Fitting a small binder onto the cyclo-ligase surface

The target is 5-formyltetrahydrofolate cyclo-ligase from Corynebacterium, an enzyme that uses ATP to bring a stored form of folate back into circulation. The patch of interest poses a mixed problem. Much of it is greasy, and a binder has to cover that surface with nonpolar side chains of the right size. Polar and charged groups sit in and around it, and any that are buried without a partner cost binding. The binder is an 80-residue minibinder with a long first helix, three strands and a second helix. The structures and outcomes below are all computed, not measured, and may not reflect real binding.

Target sequence: MEAEVSAKSALRTELVEARRALPEDQRASLNAALVSQVEHLLKPGMTVAAYNPLPSEPGGPGFITVLSSLCDTVYLPISLADGALAWSIYRGPEETTLGRLGISEPAGHREDSSILASCDYIFAPALAVHPAGFRLGKGAGYYDRALAQLPAGTATVVGVVYSHEIRSDVPAQKHDVPVEYILTENALLPAVPGSQV
Starting binder sequence: MSRKKSEKEEEEEVRRLIREVRKLARKLKKKGKPVVIFVTRDGRDIKIISGDKPIVYVNATNPESLRIILKNLLKYLKEQ

In silico complex, binder last:
């Protein structure tokens, strides 16, 4: 247990540092390609849940603007003090406030995570994703808690990483909810149980 | 081992994987699945569509990642 916790922490540090070290032109190119992949996926009439990327996160600053132009409804998360996520519809930058984690959050009516079952896609952030679909997050557990109650066969859960962040050294936890698909700048790929890279 | 042998082995593996993807795609079509599959010769552009919903899109800009993508896709297709 102590060795496993240390391995996760070391891997998180490595991945965060690698993202911060990306040259800006390379990051912009990766983000443009990732946005292009999303454009192939989304259609008018869809409802999605997503994240508002930090500067170093996949998708970049234009990500939610593109999502909202491609589909009818984009839910963004609101981080609550108890470690849960609430969700509100993104209605443009003028209807946001700064949240507890320093991330812009929508200001309107809040839903609990049961709303996720009515989404077509849930775009979940991660530092890395195992080819079998296990996510390595920043460690706060927000998405793990939100996804734990999602009924099987409802929204499609998509982990979003850069292609080099698909890693076989991401540890699997017994209670982790794996993503069904992995979205990168190169591809939308199914997660496959037992896969290795 | 020689880097030249390793590079040739990787290139041959990619070609083999592309052939396998095409074979499995034809089997899915023969099973009557409403699946449309497009694969370019070099395997860098792959689309798999079931009805009106895309299931797989690949647009690989990095040749080294192509092998990993193809192995994942083959494993997925074999389970369909």
């Amino acid at each position: 247990m102590e060795a496993e916790v240390s391995a996760k922490s070391a891997l998180r540090t490595e991945l965060v540092e690698a993202r911060r070290a990306l040259p800006e032109d390379q990051r912009a190119s990766l983000n443009a390609a990732l946005v292009s992949q999303v454009e192939h996926l989304l259609k008018p009439g869809m409802t999605v849940a997503a994240y508002n990327p930090l500067p170093s996160e996949p998708g970049g600053p234009g990500f939610i603007t593109v999502l909202s132009s491609l589909c009818d409804t984009v839910y963004l998360p609101i981080s609550l003090a108890d470690g849960a996520l609430a969700w509100s519809i993104y209605r443009g930058p003028e209807e946001t406030t700064l949240g507890r984690l320093g991330i812009s959050e929508p200001a309107g009516h809040r839903e609990d995570s049961s709303i996720l079952a009515s989404c077509d896609y849930i775009f979940a952030p991660a530092l890395a994703v195992h080819p079998a679909g296990f996510r390595l997050g920043k460690g706060a557990g927000y998405y793990d808690r939100a996804l734990a109650q999602l009924p099987a066969g409802t929204a499609t859960v998509v982990g979003v990483v850069y292609s080099h962040e698909i890693r076989s050294d991401v540890p699997a936890q017994k209670h982790d909810v794996p993503v069904e698909y992995i979205l990168t700048e190169n591809a939308l790929l199914p997660a496959v149980p037992g896969s290795q890279v | 081992m020689s880097r030249k042998k390793s590079e040739k082995e990787e290139e041959e593996e990619v070609r083999r994987l592309i052939r396998e993807v095409r074979k499995l795609a034809r089997k899915l079509k023969k099973k009557g699945k409403p699946v449309v599959i497009f694969v370019t010769r070099d395997g860098r552009d792959i689309k798999i569509i079931s009805g009106d919903k895309p299931i797989v899109y690949v647009n690989a800009t990095n040749p080294e990642s192509l092998r990993i993508i193809l192995k994942n896709l083959l494993k997925y297709l074999k389970e369909q």

On the target, the nonpolar part of the patch includes L41, P131, I182, A187, L188, L189, P190 and V192. The polar part includes Q37, H40, K43, T156 and N186, with Y121 and Y181 offering both a ring and a hydroxyl. On the binder, strand 3 runs from about K53 to N59, and helix 2 follows it after a short loop. The starting design is the first working design, and the model finds no placement for it that can be trusted.

The first variant is Y57G, in the binder's strand 3. For this variant, we'd expect binding to be weaker than the working design's. The edit swaps a large aromatic side chain for none at all. Neither version has a dependable placement, so there are no contacts to explain the result; the loss of a bulky side chain that could cover nonpolar surface is a possible reason. The starting design stays.

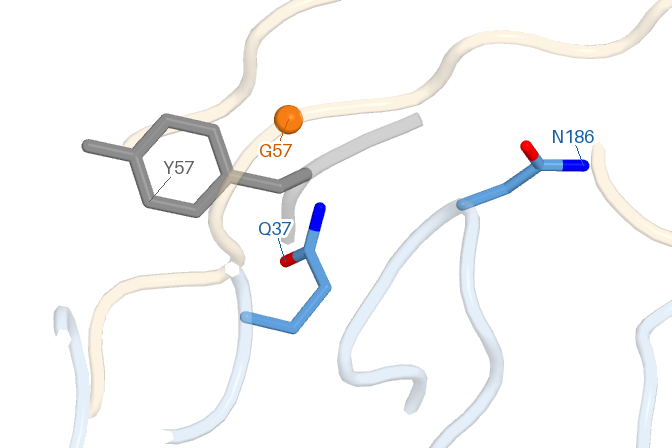
Close-up of Y57G with the old binder laid onto the new pose, the old side chain in gray, the new residue in orange and the target's Q37 and N186 in blue. In every panel, a dashed line is a polar contact in that particular model; the discussion ignores those that don't recur across predictions.

Y57L/V58H changes two neighbors in strand 3. The interface of this variant likely rates worse than that of the working design. Leucine keeps position 57 nonpolar but drops the ring and hydroxyl, while histidine puts a polar ring where valine was. Both placements remain uncertain, so the contacts can't say which edit matters, and the pair can't be split. The starting design is kept again.

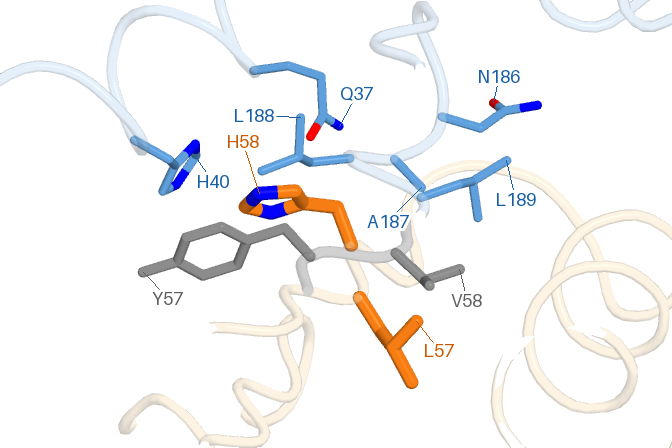
Close-up of Y57L and V58H with the target's Q37, H40, N186, A187, L188 and L189.

S65G sits near the start of the binder's helix 2. If this edit is made, the binder is predicted to bind the target worse. Serine has a small hydroxyl side chain and glycine has none, so the variant gives up a possible hydrogen-bonding group. Glycine also tends to loosen helices, which may contribute. With no reliable placement before or after, that stays a guess. The working design doesn't change.

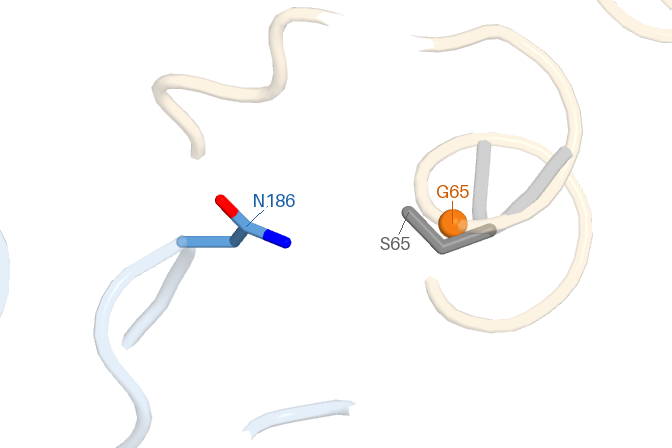
Close-up of S65G with the target's N186.

N72H lies further along helix 2. For this variant, we'd expect binding to be far stronger than the working design's. N72 has no dependable contacts to compare with, but the variant settles into a confident pose. In it, H72 lies against the target's P131, L189 and V192, and its side chain hydrogen-bonds to the backbone of P190. Histidine probably suits this spot because its ring can cover nonpolar surface while still offering a polar group. N72H is carried forward.

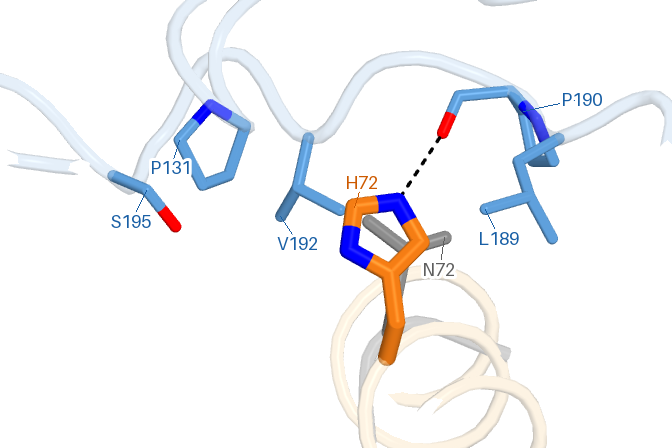
Close-up of N72H with the target's P131, L189, P190, V192 and S195.

Y76W is one helical turn further on, also in helix 2. The interface of this variant is likely much better than that of the working design. Both the old tyrosine and the new tryptophan rest against the target's P190 and V192, so the partners don't change. Tryptophan's larger aromatic surface may simply cover them better. Elsewhere, D52 forms a salt bridge with the target's K43, and K53 and I55 both reach Y181, while A60 loses its contact with N186. Y76W joins N72H in the working design.

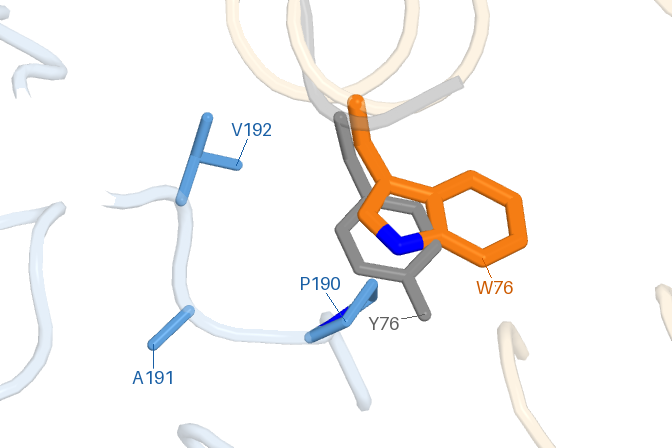
Close-up of Y76W with the target's P190, A191 and V192.

Y57L/N59A returns to strand 3, now with a trusted pose to compare against. If both edits are made, the binder is predicted to bind the target far worse. In the working design, Y57 hydrogen-bonds to the target's H40, lies against it, and pairs backbone to backbone with L188. N59 pairs in the same way with N186. The variant has no dependable placement, so all of these contacts are in doubt. Two polar side chains go at once, and this variant alone can't say which one counts. Neither edit is kept.

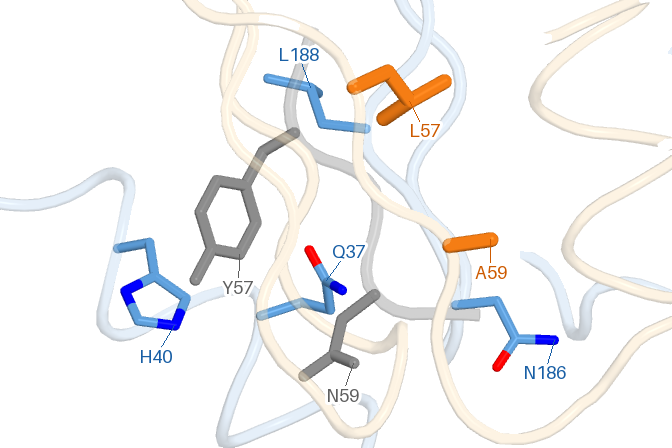
Close-up of Y57L and N59A, the variant laid onto the earlier design's pose, with the target's Q37, H40, N186 and L188.

N59A makes the second of those edits alone. For this variant, we'd expect binding to be far weaker than the working design's. The backbone pairing with the target's N186 survives, so the loss doesn't come from there. What disappears is elsewhere: the D52 salt bridge with K43, K53's contact with Y181 and S65's hydrogen bond to N186. L73 gains a contact with L189. Asparagine's polar side chain may help hold this end of the strand in place, though the contacts don't show how. N59 stays.

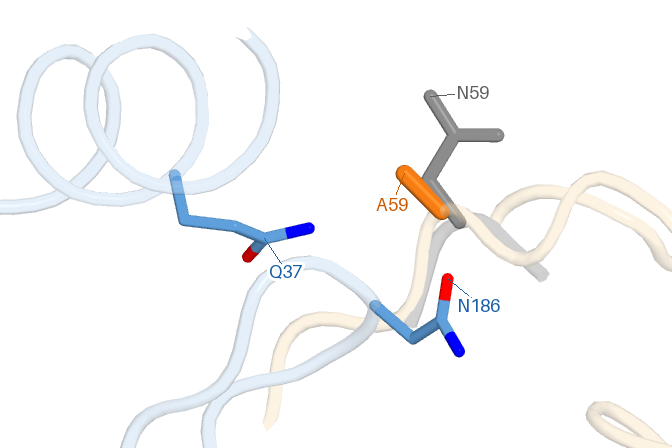
Close-up of N59A with the target's Q37 and N186.

I55R/Y57H alters two strand 3 residues. The interface of this variant is likely about equal to that of the working design. I55 lies against the target's Y181, whereas R55 hydrogen-bonds to it. H57 gives up Y57's hydrogen bond to H40 but still touches H40, keeps the backbone pairing with L188, and makes hydrogen bonds to Q37 through both its side chain and its backbone. One plausible reading is that the new polar contacts make up for the lost ones. With no gain to bank, the working design stands.

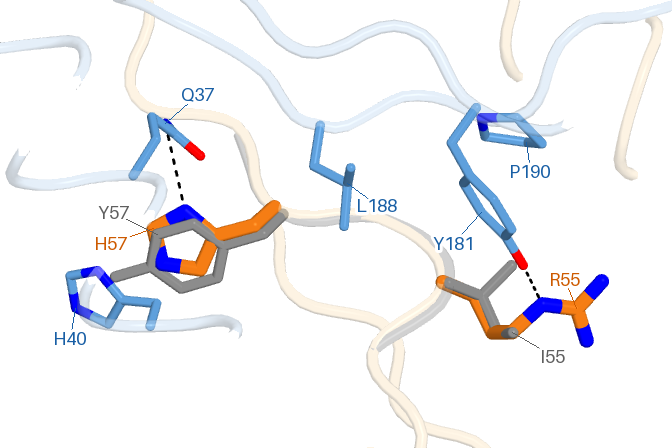
Close-up of I55R and Y57H with the target's Q37, H40, Y181, L188 and P190.

I69N is in the middle of helix 2. If this edit is made, the binder is predicted to bind the target worse. I69 covers the target's A187 and L189. N69 keeps L189 and adds a hydrogen bond to N186, but loses A187. A polar side chain is probably a poor trade for a nonpolar one against this greasy surface. The D52 salt bridge with K43, P54's contact with L41 and S65's hydrogen bond to N186 go as well. I69 is retained.

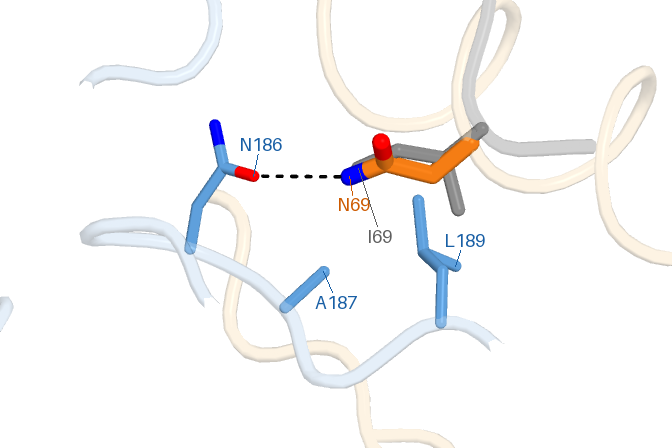
Close-up of I69N with the target's N186, A187 and L189.

A60G is in the loop between strand 3 and helix 2. For this variant, we'd expect binding to be weaker than the working design's. A60 only grazes the target's N186, and G60 has no lasting contact, so little is lost at the position itself. The larger shifts are nearby: D52 loses its salt bridge with K43 and K53 lets go of T156 and Y181, while P54 and V58 pick up nonpolar contacts. Glycine's extra flexibility may unsettle the loop. The alanine remains.

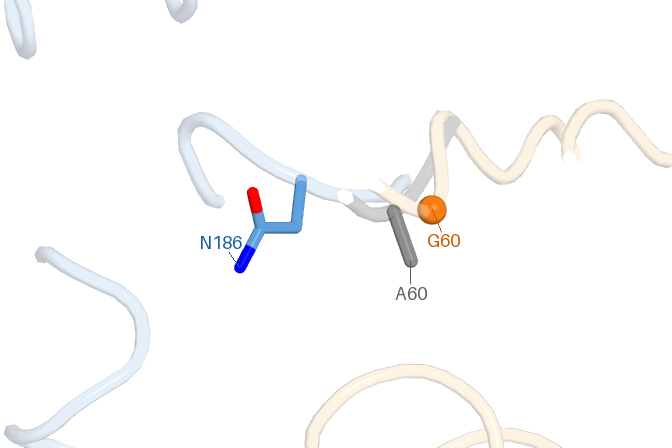
Close-up of A60G with the target's N186.

N59A/K75A pairs the strand 3 edit seen above with one in helix 2. The interface of this variant likely rates worse than that of the working design. A59 again keeps the backbone pairing with the target's N186. K75 lies along V192, and the much shorter A75 only just reaches it. That lost coverage could contribute, but N59A is already predicted to be harmful alone, so K75A can't be blamed separately. Both original residues stay.

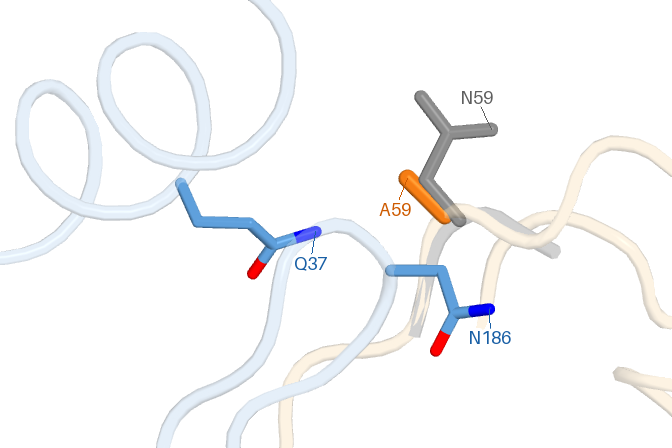
Close-up of N59A with the target's Q37 and N186.

N59Q/H72F combines a longer amide in strand 3 with a fully nonpolar ring in helix 2. If both edits are made, the binder is predicted to bind the target far worse. N59 had its backbone pairing with N186, and H72 had P131, L189, V192 and the hydrogen bond to P190's backbone. The variant has no trustworthy placement for either new residue. Phenylalanine can't replace histidine's side-chain hydrogen bond, which may be part of the trouble, but the two edits can't be separated. The working design goes on unchanged.

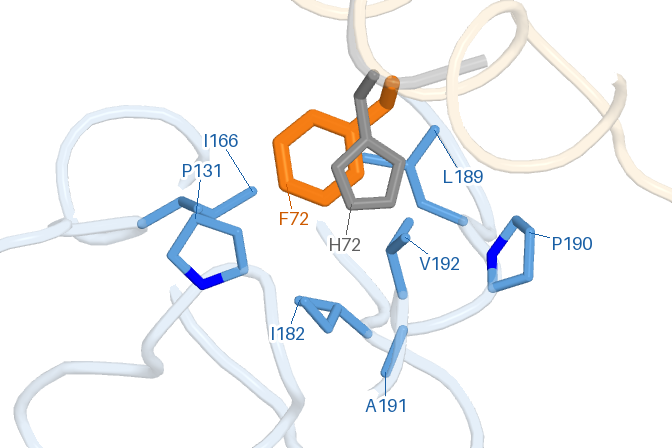
Close-up of H72F with the target's P131, I166, I182, L189, P190, A191 and V192.

Y57F/H72R touches strand 3 and helix 2 together. For this variant, we'd expect binding to be weaker than the working design's. F57 loses the hydrogen bond to the target's H40 but lies against H40, L41 and L188 and keeps the backbone pairing. R72 keeps L189 and reaches I166, but gives up P131, V192 and the bond to P190's backbone. A charged, flexible arginine is probably a poorer cover for this nonpolar surface than histidine, though the share of each edit is unknown. Neither is adopted.

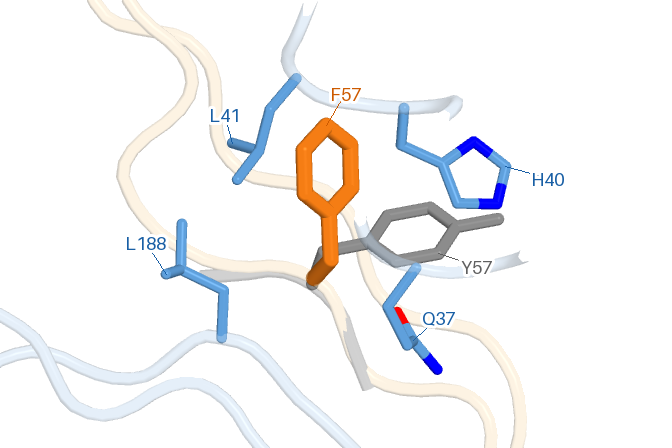
Close-up of Y57F with the target's Q37, H40, L41 and L188.

D45H/Y57L joins a strand 2 edit to one in strand 3. The interface of this variant is likely better than that of the working design. Position 45 has no lasting contact with the target before or after, so its role can't be read from the interface. L57 gives up H40 altogether, but keeps the backbone pairing with L188 and now also covers it with its side chain. A nonpolar residue against a leucine is a sensible match, yet the gain belongs to the pair. Both edits are carried forward.

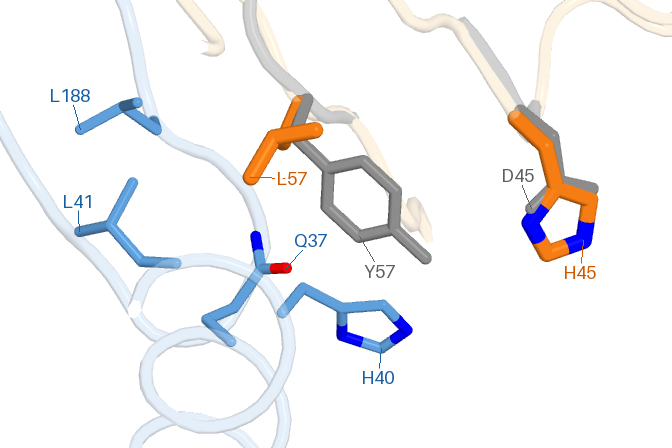
Close-up of D45H and Y57L with the target's Q37, H40, L41 and L188.

K71S is in helix 2, at a position with no lasting target contact before or after. If this edit is made, the binder is predicted to bind the target far worse. Elsewhere, K53's hydrogen bond to T156, P54's contact with L41 and I55's contact with Y181 are lost, while P54, V58 and L73 gain nonpolar contacts. This mixed exchange doesn't explain so large a drop, and K71 itself offers no clue. The lysine stays.

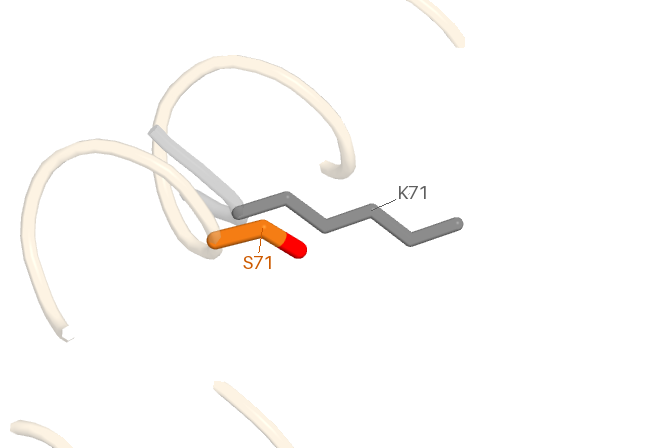
Close-up of K71S, where no target residue is close enough to be drawn.

V58A/I69F trims a strand 3 side chain and enlarges one in helix 2. For this variant, we'd expect binding to be far weaker than the working design's. V58 lightly brushes the target's N186, A187 and L189, and I69 covers A187 and L189. The variant has no reliable placement for either residue. Phenylalanine is nonpolar but bulkier than isoleucine, so it may not fit, though the smaller alanine could also matter. Both edits are dropped.

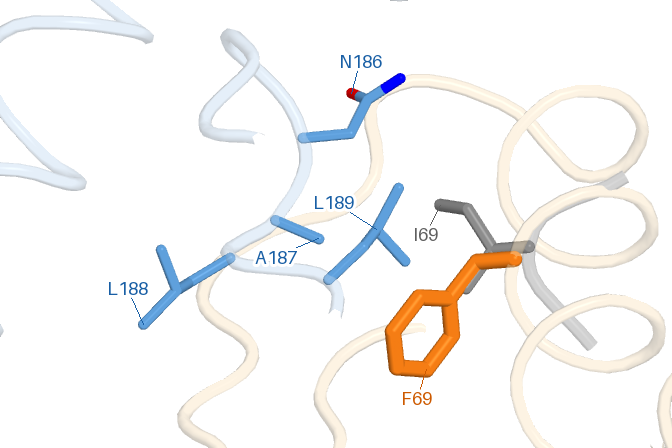
Close-up of I69F with the target's N186, A187, L188 and L189.

I55R/T61I pairs strand 3 with the loop before helix 2. The interface of this variant is likely about equal to that of the working design. As before, R55 trades contact with the target's Y181 ring for a hydrogen bond to the same residue. T61 only skims N186, whereas I61 lies against A33 and E185, and its backbone hydrogen-bonds to N186. These added contacts bring no predicted gain, and the contacts don't show why. The working design is left as it was.

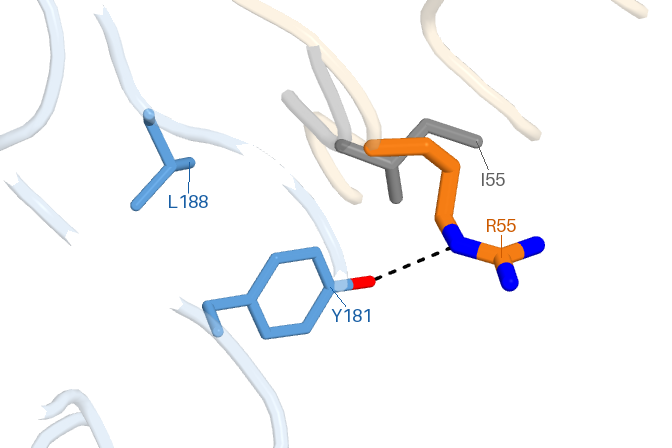
Close-up of I55R with the target's Y181 and L188.

P63D/S65D places two acidic residues at the start of helix 2. If both edits are made, the binder is predicted to bind the target better. Position 63 has no lasting contact either way. S65 hydrogen-bonds to the target's N186, and D65 does the same. Acidic residues often suit the start of a helix, which may steady this one, but the pair can't be divided. K53 also regains Y181, and N59 gains a hydrogen bond to Q37. Both edits are kept.

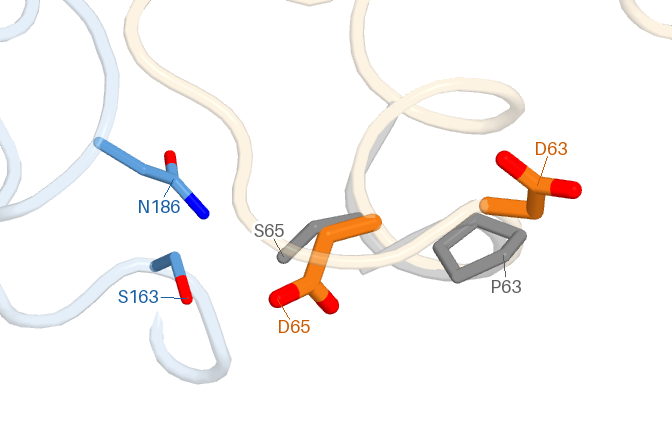
Close-up of P63D and S65D with the target's S163 and N186.

The overall best design therefore carries D45H, Y57L, P63D, S65D, N72H and Y76W, and is predicted to bind far better than the start, with a confident interface.

Final binder sequence: MSRKKSEKEEEEEVRRLIREVRKLARKLKKKGKPVVIFVTRDGRHIKIISGDKPIVLVNATNDEDLRIILKHLLKWLKEQ

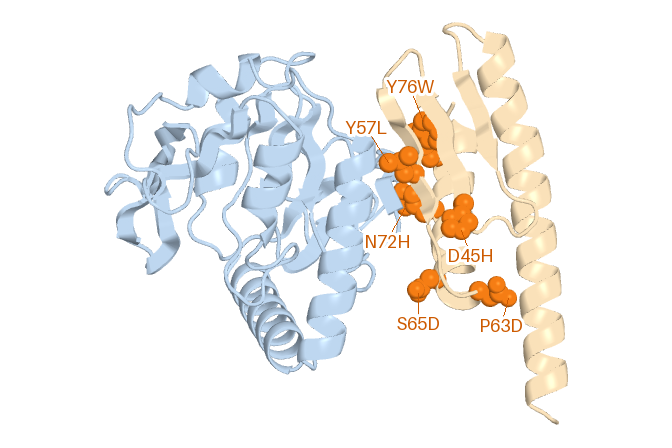
The whole final complex, target in pale blue and binder in pale orange, with the side chains that differ from the start as orange spheres.

What the predictions favor is a strand and a helix working side by side. In strand 3, the backbones of L57 and N59 pair with the target's L188 and N186. Position 57 appears to accept leucine, with histidine roughly neutral alongside I55R, while glycine looked worse in the uncertain starting pose. Position 59 favors asparagine: alanine is predicted to be harmful alone, and every combination that replaced N59 also fared worse. Position 55 can probably meet Y181 with either isoleucine or arginine, though arginine was tried only in pairs. V58 is best left alone for now, since both variants that changed it did worse, each with another edit.

In helix 2, position 72 favors histidine, which combines a ring for P131, L189 and V192 with a hydrogen bond to P190's backbone; phenylalanine and arginine both appeared in weaker variants, but never alone. Position 76 favors a broad aromatic side chain over P190. Position 69 favors a mid-sized nonpolar residue against A187: asparagine looks too polar, and phenylalanine may be too large, though it came with V58A. Position 65 favors a side chain that can hydrogen-bond to N186, with aspartate promising as part of a pair. Around this core, D52 and K53 add polar contacts with K43 and T156. The things to avoid are polar replacements on the greasy helix face, glycine in the loop at position 60, and the assumption that a residue without contacts is free to change, because K71S is predicted to be costly for reasons the interface doesn't reveal.